The target is a hemerythrin domain-containing protein from Nonomuraea.

Target sequence: MGRVPHRAARLGARRPGSHDPMTVRNDVIALVQADHRRIEVLFKRLLLNQKDPGPAVSALHALLTAHTRAEEDVVYPLLDAHHGFAQHKEAEVHLDTLRRADAGTPELTEALHQLVVSVMAHFCDEETTILPMLARSMSGEELAELGAAFRDARQRELDALRGRPAEGEPRREAGRFGTGKTRMQEVLTTL

Starting nanobody, numbered sequentially along the chain: QVQLQESGGGLVQAGGSLRLSCVASGRTISSDYIVWFRQAPGKERKFVAAIYAEKSSYAESVKGRFTISRDNAKNTVHLQMNSLKPEDTAVYYCHSFNFRTSLQYWGKGTQVTVSS

In silico complex, binder last:
């Protein structure tokens, strides 16, 4: 049962060529790309500050997890995106390795480089295949509706991650709470 | 086709110097994150030095002796290695990342052998 054909047929009766700049920030394509850029900022931060990687690694974990789960919930069901699911699983593995590595070790550095190449390769694939396909298939209004759904799904994942810190998991910062409170919110707010 | 080609390796006496080059063809690496790794026989590949924009970082074992630099006009990154020691003996690899394309390339490596 194809939901995309139903949506496409319904929107096929609308005026084509909606390049409306007023919906750019809320459409799903713009929101996905913005998250990709924010994750790149976190990689840059990790490269610049190797003495205290914990807050950036924590922010990267939250942002990347929320982003990928929102894509799986909202975007991928409209497409046959089995490749994207596999890429998300690969990134999750490398991110888990990075989170387990001790600060200041060669293991941390190698895990970071592996995560960077995996995530950036995935972003390139999405931005050159999936996102153009959405742009061709949907109107500006449909893209804005998906954008709202994507933003809501992403926020639900972010909220869930905050709702379960320390679920049998010690803080990576040696149990000192309060240091770098939710740097991810600062990144997302700035962007 | 895109290729990274390392050059400048060879045999050198302890205390000597070598300059490695990593040249990319088929792409511009001026905004890439570039990393040099090295691998000694029977050992794991280890981080040596990285450069992104105007910033560089180094493994502690090479700090003060090695300098990474970039020549954007020649689409090249260099690793200047001074005060070489036998423990610097390894195959050195250049690795590039492009944050926009997520493409990366490894050179085939260049052998550096430091004799005592």
């Amino acid at each position: 049962m194809g939901r995309v054909p139903h949506r496409a047929a319904r929107l096929g009766a609308r005026r084509p060529g909606s390049h409306d700049p007023m919906t750019v920030r809320n459409d799903v394509i713009a929101l996905v790309q913005a998250d990709h850029r924010r994750i790149e900022v976190l990689f840059k931060r990790l490269l610049l500050n190797q003495k205290d990687p914990g807050p950036a690694v924590s922010a990267l974990h939250a942002l990347l997890t929320a982003h990928t789960r929102a894509e799986e919930d909202v975007v991928y069901p409209l497409l046959d995106a089995h490749h994207g699911f596999a890429q998300h699983k690969e990134a999750e593995v490398h991110l888990d390795t990075l989170r387990r590595a001790d600060a200041g070790t060669p293991e941390l550095t190698e895990a970071l480089h592996q995560l960077v190449v995996s995530v950036m390769a995935h972003f390139c694939d999405e931005e050159t295949t999936i996102l153009p396909m959405l742009a061709r298939s949907m109107s500006g209004e449909e893209l804005a509706e998906l954008g709202a759904a994507f933003r809501d799904a992403r926020q639900r994942e972010l909220d869930a991650l905050r709702g379960r810190p320390a679920e049998g998991e010690p803080r990576r910062e040696a149990g000192r709470f309060g240091t770098g409170k939710t740097r991810m919110q600062e990144v997302l707010t700035t962007l | 086709q895109v290729q990274l080609q390392e050059s400048g390796g060879g045999l050198v006496q302890a205390g000597g110097s070598l300059r490695l080059s990593c040249v990319a063809s088929g792409r511009t690496i001026s905004s890439d994150y570039i990393v040099w790794f090295r691998q000694a026989p029977g050992k794991e590949r280890k981080f040596v030095a990285a450069i992104y924009a105007e910033k560089s970082s180094y493994a502690e074992s090479v700090k003060g002796r090695f300098t990474i630099s970039r020549d954007n006009a020649k689409n090249t990154v260099h690793l200047q290695m001074n005060s070489l020691k036998p423990e610097d003996t390894a195959v050195y690899y250049c690795h590039s990342f492009n944050f926009r394309t997520s493409l990366q390339y490894w050179g085939k490596g260049t052998q550096v052998t430091v004799s005592s």

All structures and changes in binding described here come from computation, and none is an experimental measurement.

## Mutant 1

The starting nanobody is the parent. What happens on changing its tyrosine 33 to lysine in CDR1 and tyrosine 52 to aspartate in CDR2?

Result: Predicted binding is reduced. Two aromatic rings give way to charged groups, which are harder to bury. Neither parent nor mutant has a reliable placement on the target, however, so no particular contact can be blamed.

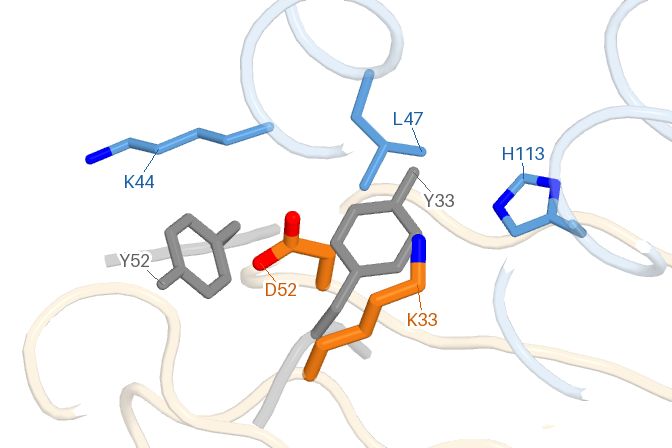
Binder substitutions tyrosine 33 to lysine and tyrosine 52 to aspartate, with old side chains in gray, new ones in orange, and target Lys44, Leu47 and His113 in blue. Throughout, dashed lines are the polar contacts of just the one model drawn; the text counts only contacts that most of the models share.

## Mutant 2

How does the parent respond to valine 35 to glutamine in CDR1, serine 57 to leucine in CDR2, and phenylalanine 99 to glutamine and arginine 100 to phenylalanine in CDR3?

Result: The predicted effect is negative. Positions 35 and 99 become polar while 57 and 100 become hydrophobic, but the binding geometry remains too uncertain to explain the loss.

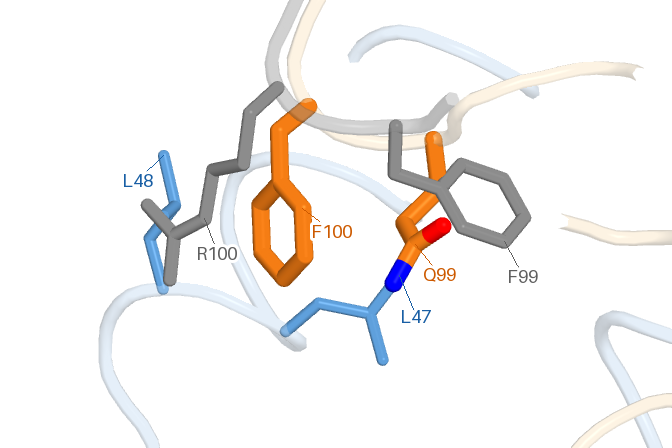
Binder phenylalanine 99 to glutamine and arginine 100 to phenylalanine, with target Leu47 and Leu48.

## Mutant 3

What follows from changing phenylalanine 97 to glutamine, phenylalanine 99 to histidine, threonine 101 to methionine and glutamine 104 to methionine, all in CDR3?

Result: Predicted binding is essentially unchanged. The loop loses two phenyl rings and gains two flexible, nonpolar chains without finding a dependable position on the target.

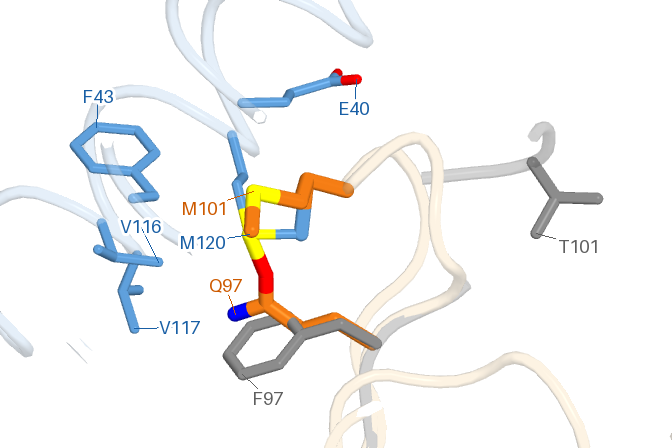
Binder threonine 101 to methionine and phenylalanine 97 to glutamine, with target Glu40, Phe43, Val116, Val117 and Met120.

## Mutant 4

How does the nanobody fare with valine 35 to alanine, serine 57 to histidine, phenylalanine 97 to leucine and phenylalanine 99 to leucine?

Result: The predicted effect is about neutral, although contacts can now be described. Binder Leu97 rests against target Val116 and Val117, and binder Leu99 against target Met120, both sensible hydrophobic pairings. Binder His57 lies on target Leu48 and hydrogen-bonds to the backbone there and at Asn49, while binder Ala35 has no lasting contact. A plausible interface brings no advantage here, and the parent is kept.

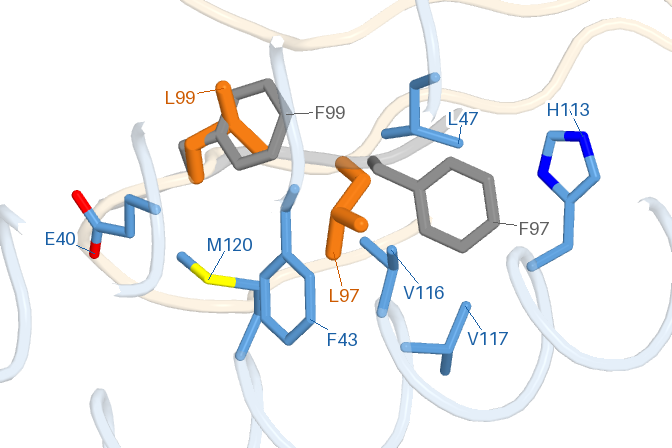
Binder phenylalanines 97 and 99 to leucine, with target Phe43, Leu47, Val116, Val117 and Met120.

## Mutant 5

What is the effect of phenylalanine 97 to serine and threonine 101 to valine in CDR3?

Result: Predicted binding stays about level. Neither new side chain engages the target consistently, so simply shrinking position 97 appears to offer little in this combination.

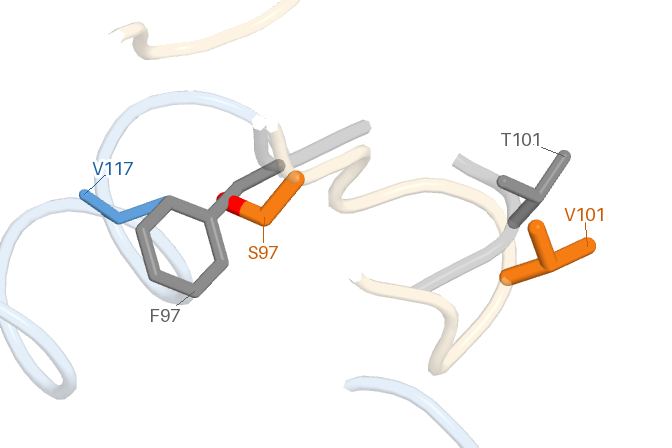
Binder phenylalanine 97 to serine and threonine 101 to valine, with target Val117.

## Mutant 6

What comes of tyrosine 33 to leucine, serine 57 to valine, threonine 101 to arginine and serine 102 to glutamate?

Result: There is no appreciable change in predicted binding. Aliphatic groups enter CDR1 and CDR2 and opposite charges enter CDR3, yet the nanobody's orientation is still unresolved.

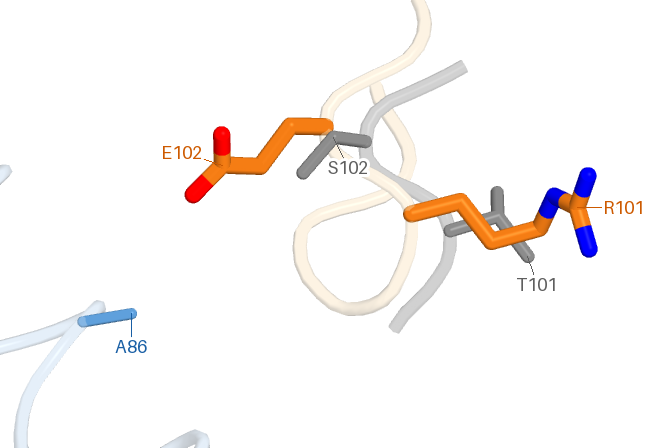
Binder serine 102 to glutamate and threonine 101 to arginine, with target Ala86.

## Mutant 7

Suppose CDR1 takes tyrosine 33 to phenylalanine and valine 35 to lysine, and CDR3 takes phenylalanine 99 to histidine and serine 102 to leucine. What happens?

Result: Predicted binding is reduced. As in mutant 2, positions 35 and 99 both become more polar. His99 also appears in the neutral mutant 3, which casts some suspicion on position 35, but there is no trustworthy complex to support that inference.

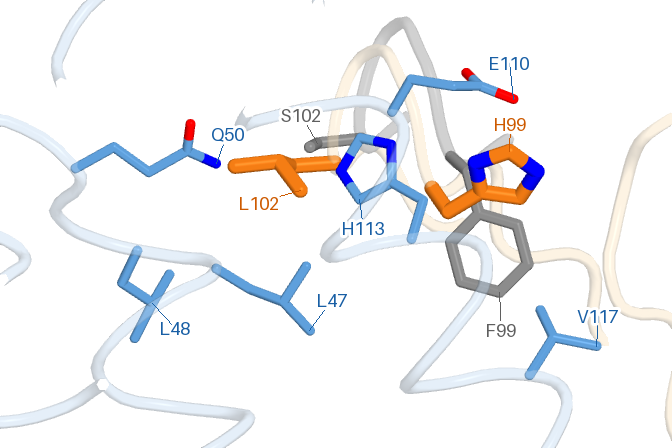
Binder serine 102 to leucine and phenylalanine 99 to histidine, with target Leu47, Leu48, His113 and Val117.

## Mutant 8

What about tyrosine 33 to phenylalanine with threonine 101 to isoleucine?

Result: The predicted effect is negligible. Each substitution removes a hydroxyl group, and the added hydrophobicity leaves the placement as uncertain as before.

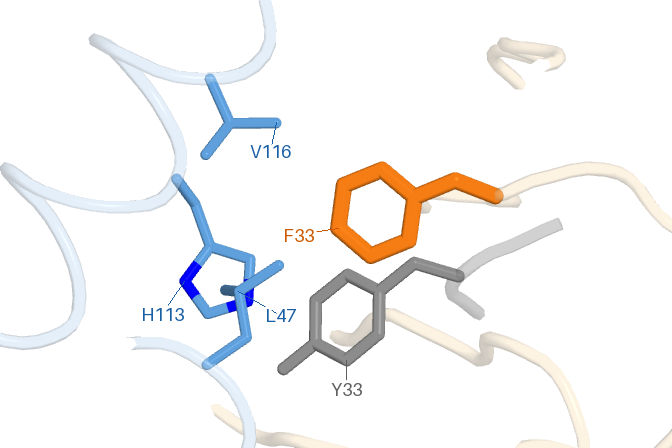
Binder tyrosine 33 to phenylalanine, with target Leu47, His113 and Val116.

## Mutant 9

How does CDR3 respond to arginine 100 to tryptophan and serine 102 to tyrosine?

Result: Predicted binding is much the same. Large aromatic rings offer plenty of surface to bury, but no well-defined interface forms around them.

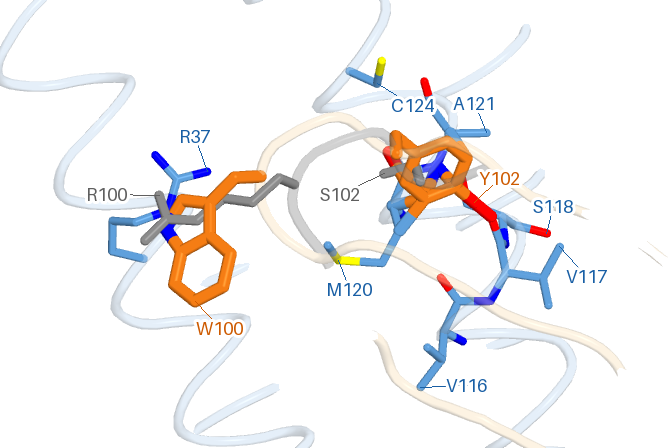
Binder serine 102 to tyrosine and arginine 100 to tryptophan, with target Arg37, Val117, Met120 and Cys124.

## Mutant 10

What follows from tyrosine 33 to isoleucine, asparagine 98 to isoleucine, phenylalanine 99 to tyrosine and serine 102 to methionine?

Result: The predicted effect is negative. The mutant carries more aliphatic surface in CDR1 and CDR3, but with no credible binding arrangement the cause stays unknown.

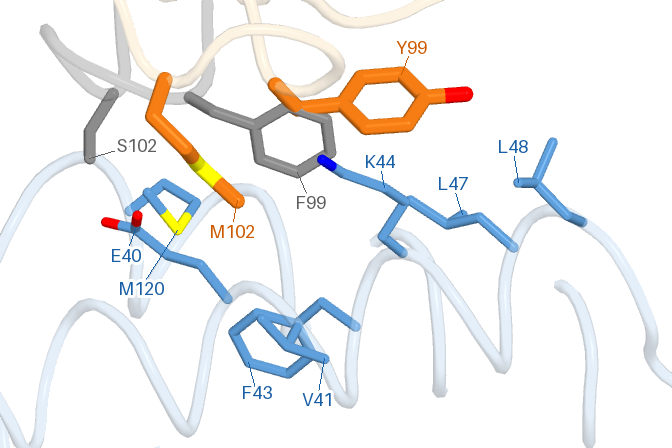
Binder phenylalanine 99 to tyrosine and serine 102 to methionine, with target Glu40, Phe43, Lys44, Leu47 and Met120.

## Mutant 11

What happens with phenylalanine 97 to leucine and arginine 100 to alanine in CDR3?

Result: Predicted binding is greatly improved, and this mutant becomes the parent. The nanobody now has a defined position against the target's helices. Binder Leu97 meets target Met120, while the retained binder Phe99 nestles among target Glu40, Phe43, Lys44, Leu47 and Met120. Binder Ala100 makes no persistent contact.

Leucine may fit beside Met120 more easily than a rigid ring, and removing arginine may relieve crowding or charge repulsion. Neither substitution can take the credit alone. Leu97 brings no gain in mutant 4, where Phe99 is among the other residues replaced, and losing Arg100 brings none in mutant 9.

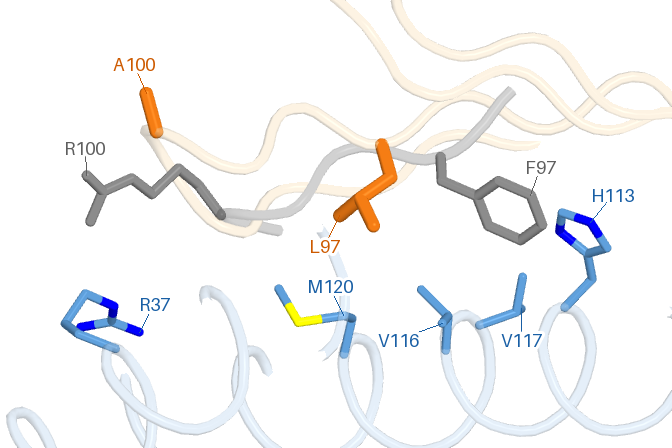
Binder phenylalanine 97 to leucine and arginine 100 to alanine, with target Arg37, Val116, Val117 and Met120.

## Mutant 12

How does this parent fare with tyrosine 52 to glutamate, serine 57 to threonine, alanine 100 to arginine and glutamine 104 to glutamate?

Result: The predicted effect is strongly negative. Binder Tyr52 covers target Lys44, Leu47 and Leu48 in the parent, whereas glutamate only grazes Lys44 and Leu48. Binder Thr57 still touches target His113 but lacks serine's hydrogen bond to it.

Binder Gln104 hydrogen-bonds to the backbone of target Val117. Glutamate, which cannot donate such a bond, loses it and brings a negative charge close to target Asp125. The restored binder Arg100 finds no regular partner. Lost packing, lost hydrogen bonds and repulsion may all contribute.

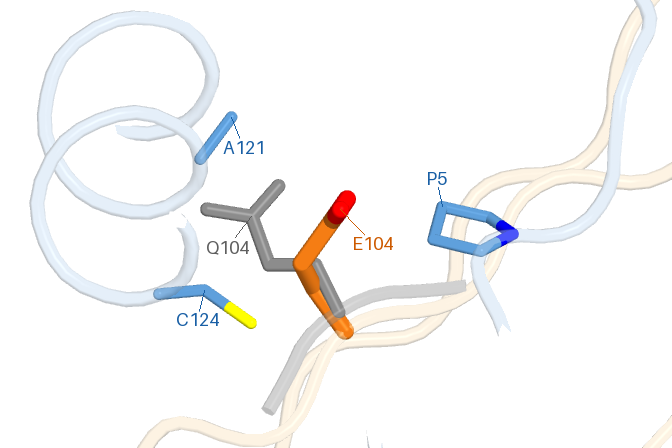
Binder glutamine 104 to glutamate, with target Pro5, Ala121 and Cys124.

## Mutant 13

What is the effect of tyrosine 33 to leucine, tyrosine 52 to arginine, tyrosine 58 to methionine and serine 102 to aspartate?

Result: Predicted binding is sharply reduced, and the mutant can no longer be placed reliably. In the parent, binder Tyr33 lies against target Leu47, His113 and Val116 and hydrogen-bonds to His113, a double role that leucine cannot fill. Binder Tyr58 only brushes target Thr109.

Charge may matter too. Arginine replaces a binder ring next to target Lys44, and aspartate replaces a binder serine that hydrogen-bonds to target Arg37 and Glu40. Either could face a like charge in the parent's arrangement.

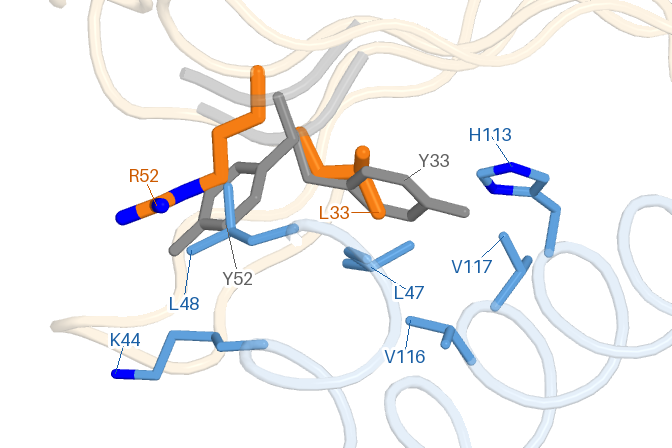
Binder tyrosine 33 to leucine and tyrosine 52 to arginine, overlaid on the parent's position, with target Lys44, Leu47, Leu48, His113 and Val116.

## Mutant 14

What comes of tyrosine 33 to methionine, tyrosine 52 to aspartate, alanine 53 to methionine and glutamine 104 to alanine?

Result: Predicted binding is reduced. The nanobody shifts, and binder Met33 settles on target Lys44, Leu47 and Leu48, the patch Tyr52 occupies in the parent, giving up the hydrogen bond to target His113. Binder Asp52 forms a salt bridge with target Lys44 and touches Leu48, while binder Met53 and Ala104 have no stable contacts. The binder's framework Phe47 also leaves target Thr109 and Glu110 for Leu47. The salt bridge apparently cannot make up for what is lost.

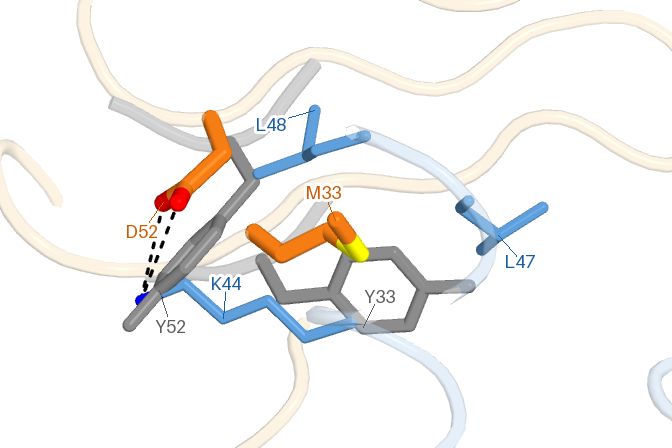
Binder tyrosine 33 to methionine and tyrosine 52 to aspartate, with target Lys44, Leu47 and Leu48.

## Mutant 15

How does the parent respond to valine 35 to leucine, phenylalanine 99 to leucine, serine 102 to asparagine and leucine 103 to lysine?

Result: A large reduction in binding is predicted. Binder Leu99 keeps target Lys44 and Met120 but no longer reaches Glu40, Phe43 or Leu47, suggesting that it underfills the space the ring occupies. Binder Asn102 keeps the hydrogen bond to target Glu40 and touches Met120, but loses Arg37. Binder Leu35 sits more firmly on target Val117, and position 103 loses a faint contact with target Cys124. Position 99 is the likeliest cause, though it is not tested alone.

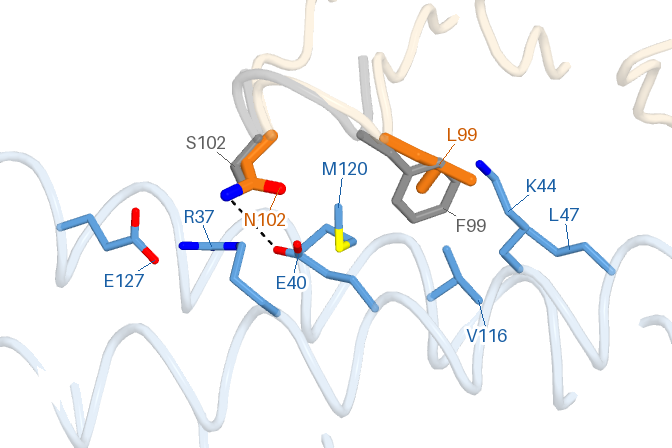
Binder phenylalanine 99 to leucine and serine 102 to asparagine, with target Arg37, Glu40, Lys44, Leu47 and Met120.

## Mutant 16

What happens with isoleucine 34 to valine in CDR1, plus alanine 100 to serine, serine 102 to glycine and glutamine 104 to asparagine in CDR3?

Result: The predicted effect is positive, and all four substitutions pass into the new parent. The contacts do not explain the gain. Binder positions 34 and 100 have no sustained contact before or after. Binder Gly102 gives up the hydrogen bonds to target Arg37 and Glu40, and binder Asn104 gives up the one to the backbone of target Val117. Both now only skim the target around Met120 and Cys124. Smaller residues might let CDR3 adopt a more comfortable shape, but that is conjecture.

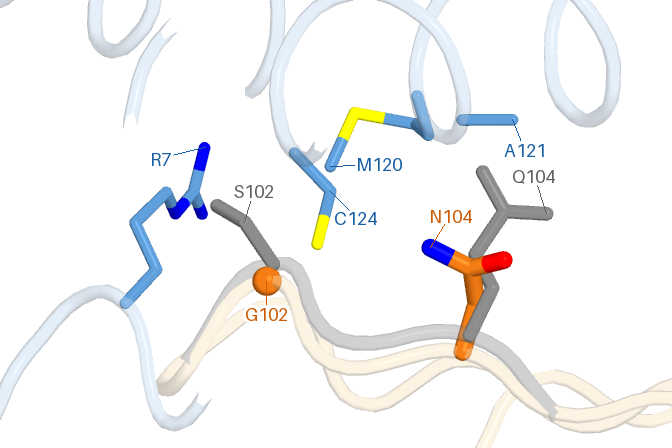
Binder glutamine 104 to asparagine and serine 102 to glycine, with target Arg7, Met120, Ala121 and Cys124.

## Mutant 17

What follows from serine 57 to histidine, tyrosine 58 to phenylalanine, serine 100 to alanine and glycine 102 to arginine?

Result: Predicted binding is effectively unchanged, so the parent stays. Binder His57 keeps serine's hydrogen bond to target His113 and adds bonds to Gln50 and the Leu47 backbone. Binder Arg102 forms salt bridges with target Glu40 and Glu127 but also approaches the positive Arg37. Binder Phe58 remains marginal at target Thr109, and Ala100 stays disengaged. Repulsion and the cost of stripping water from polar groups may cancel the new interactions.

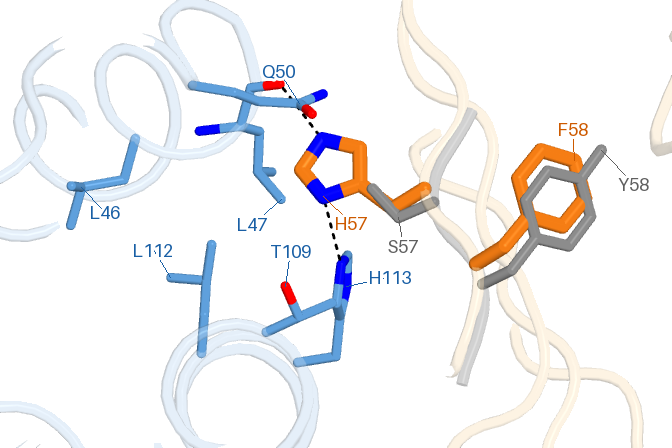
Binder serine 57 to histidine and tyrosine 58 to phenylalanine, with target Leu47, Gln50, Thr109 and His113.

## Mutant 18

What is the effect of alanine 50 to glutamine in CDR2 and asparagine 104 to methionine in CDR3?

Result: Predicted binding is greatly reduced. Binder Ala50 sits against target His113 in the parent, but the longer glutamine meets Thr109 instead, and the nanobody moves. Binder Ser57 loses its hydrogen bond to target His113, and the binder's framework Phe37 slides from target Val117 to His113. Binder Met104 does make fuller contact with target Met120 and Ala121. Crowding at position 50 is a plausible explanation, although the two substitutions are not separated.

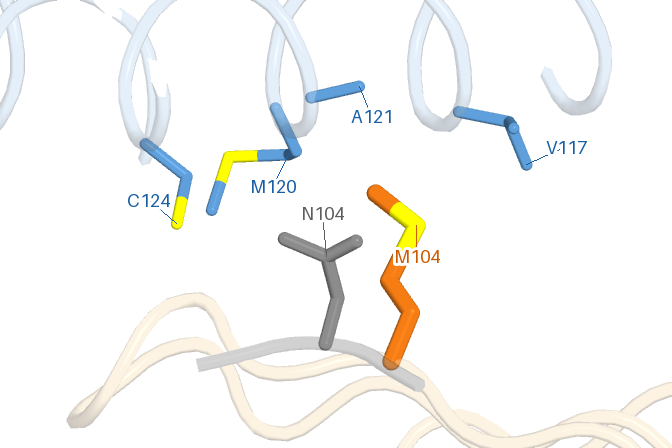
Binder asparagine 104 to methionine, with target Val117, Met120, Ala121 and Cys124.

## What the predictions favor

Mutant 16 is the best design overall, with a confidently modelled interface and predicted binding greatly improved over the start. It carries isoleucine 34 to valine, phenylalanine 97 to leucine, arginine 100 to serine, serine 102 to glycine and glutamine 104 to asparagine.

Its sequence: QVQLQESGGGLVQAGGSLRLSCVASGRTISSDYVVWFRQAPGKERKFVAAIYAEKSSYAESVKGRFTISRDNAKNTVHLQMNSLKPEDTAVYYCHSLNFSTGLNYWGKGTQVTVSS

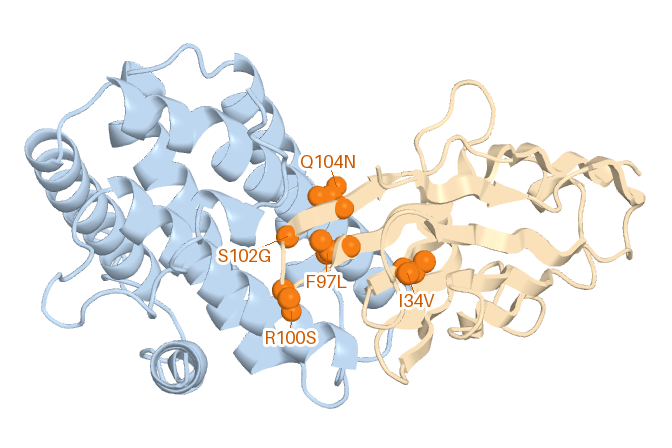
The whole final complex, with the target in pale blue, the binder in pale orange and side chains that differ from the start as orange spheres.

The predictions favor aromatic coverage of the target's helical surface around Leu47. Binder Tyr33 spans target Leu47, His113, Val116 and Val117 and hydrogen-bonds to His113. Binder Tyr52 covers target Lys44, Leu47 and Leu48, and binder Phe99 fills the space between target Glu40, Phe43, Lys44, Leu47 and Met120. Beside it, an aliphatic Leu97 suits target Met120.

At target His113, the models favor a small binder residue at position 50 and a hydrogen-bonding one at 57. Binder Phe37, His95 and Trp106 surround target Val117, while binder Phe47 lies against target Thr109, Glu110 and His113. Small, uncharged residues serve well at binder positions 100, 102 and 104, where extra polar contacts need not improve predicted binding.

Because every mutant combines substitutions, the cautions are inferences. The predictions argue against charge at binder position 52, removing the rings at 33 or 99, enlarging 50, and placing an acidic side chain at 104 near target Asp125.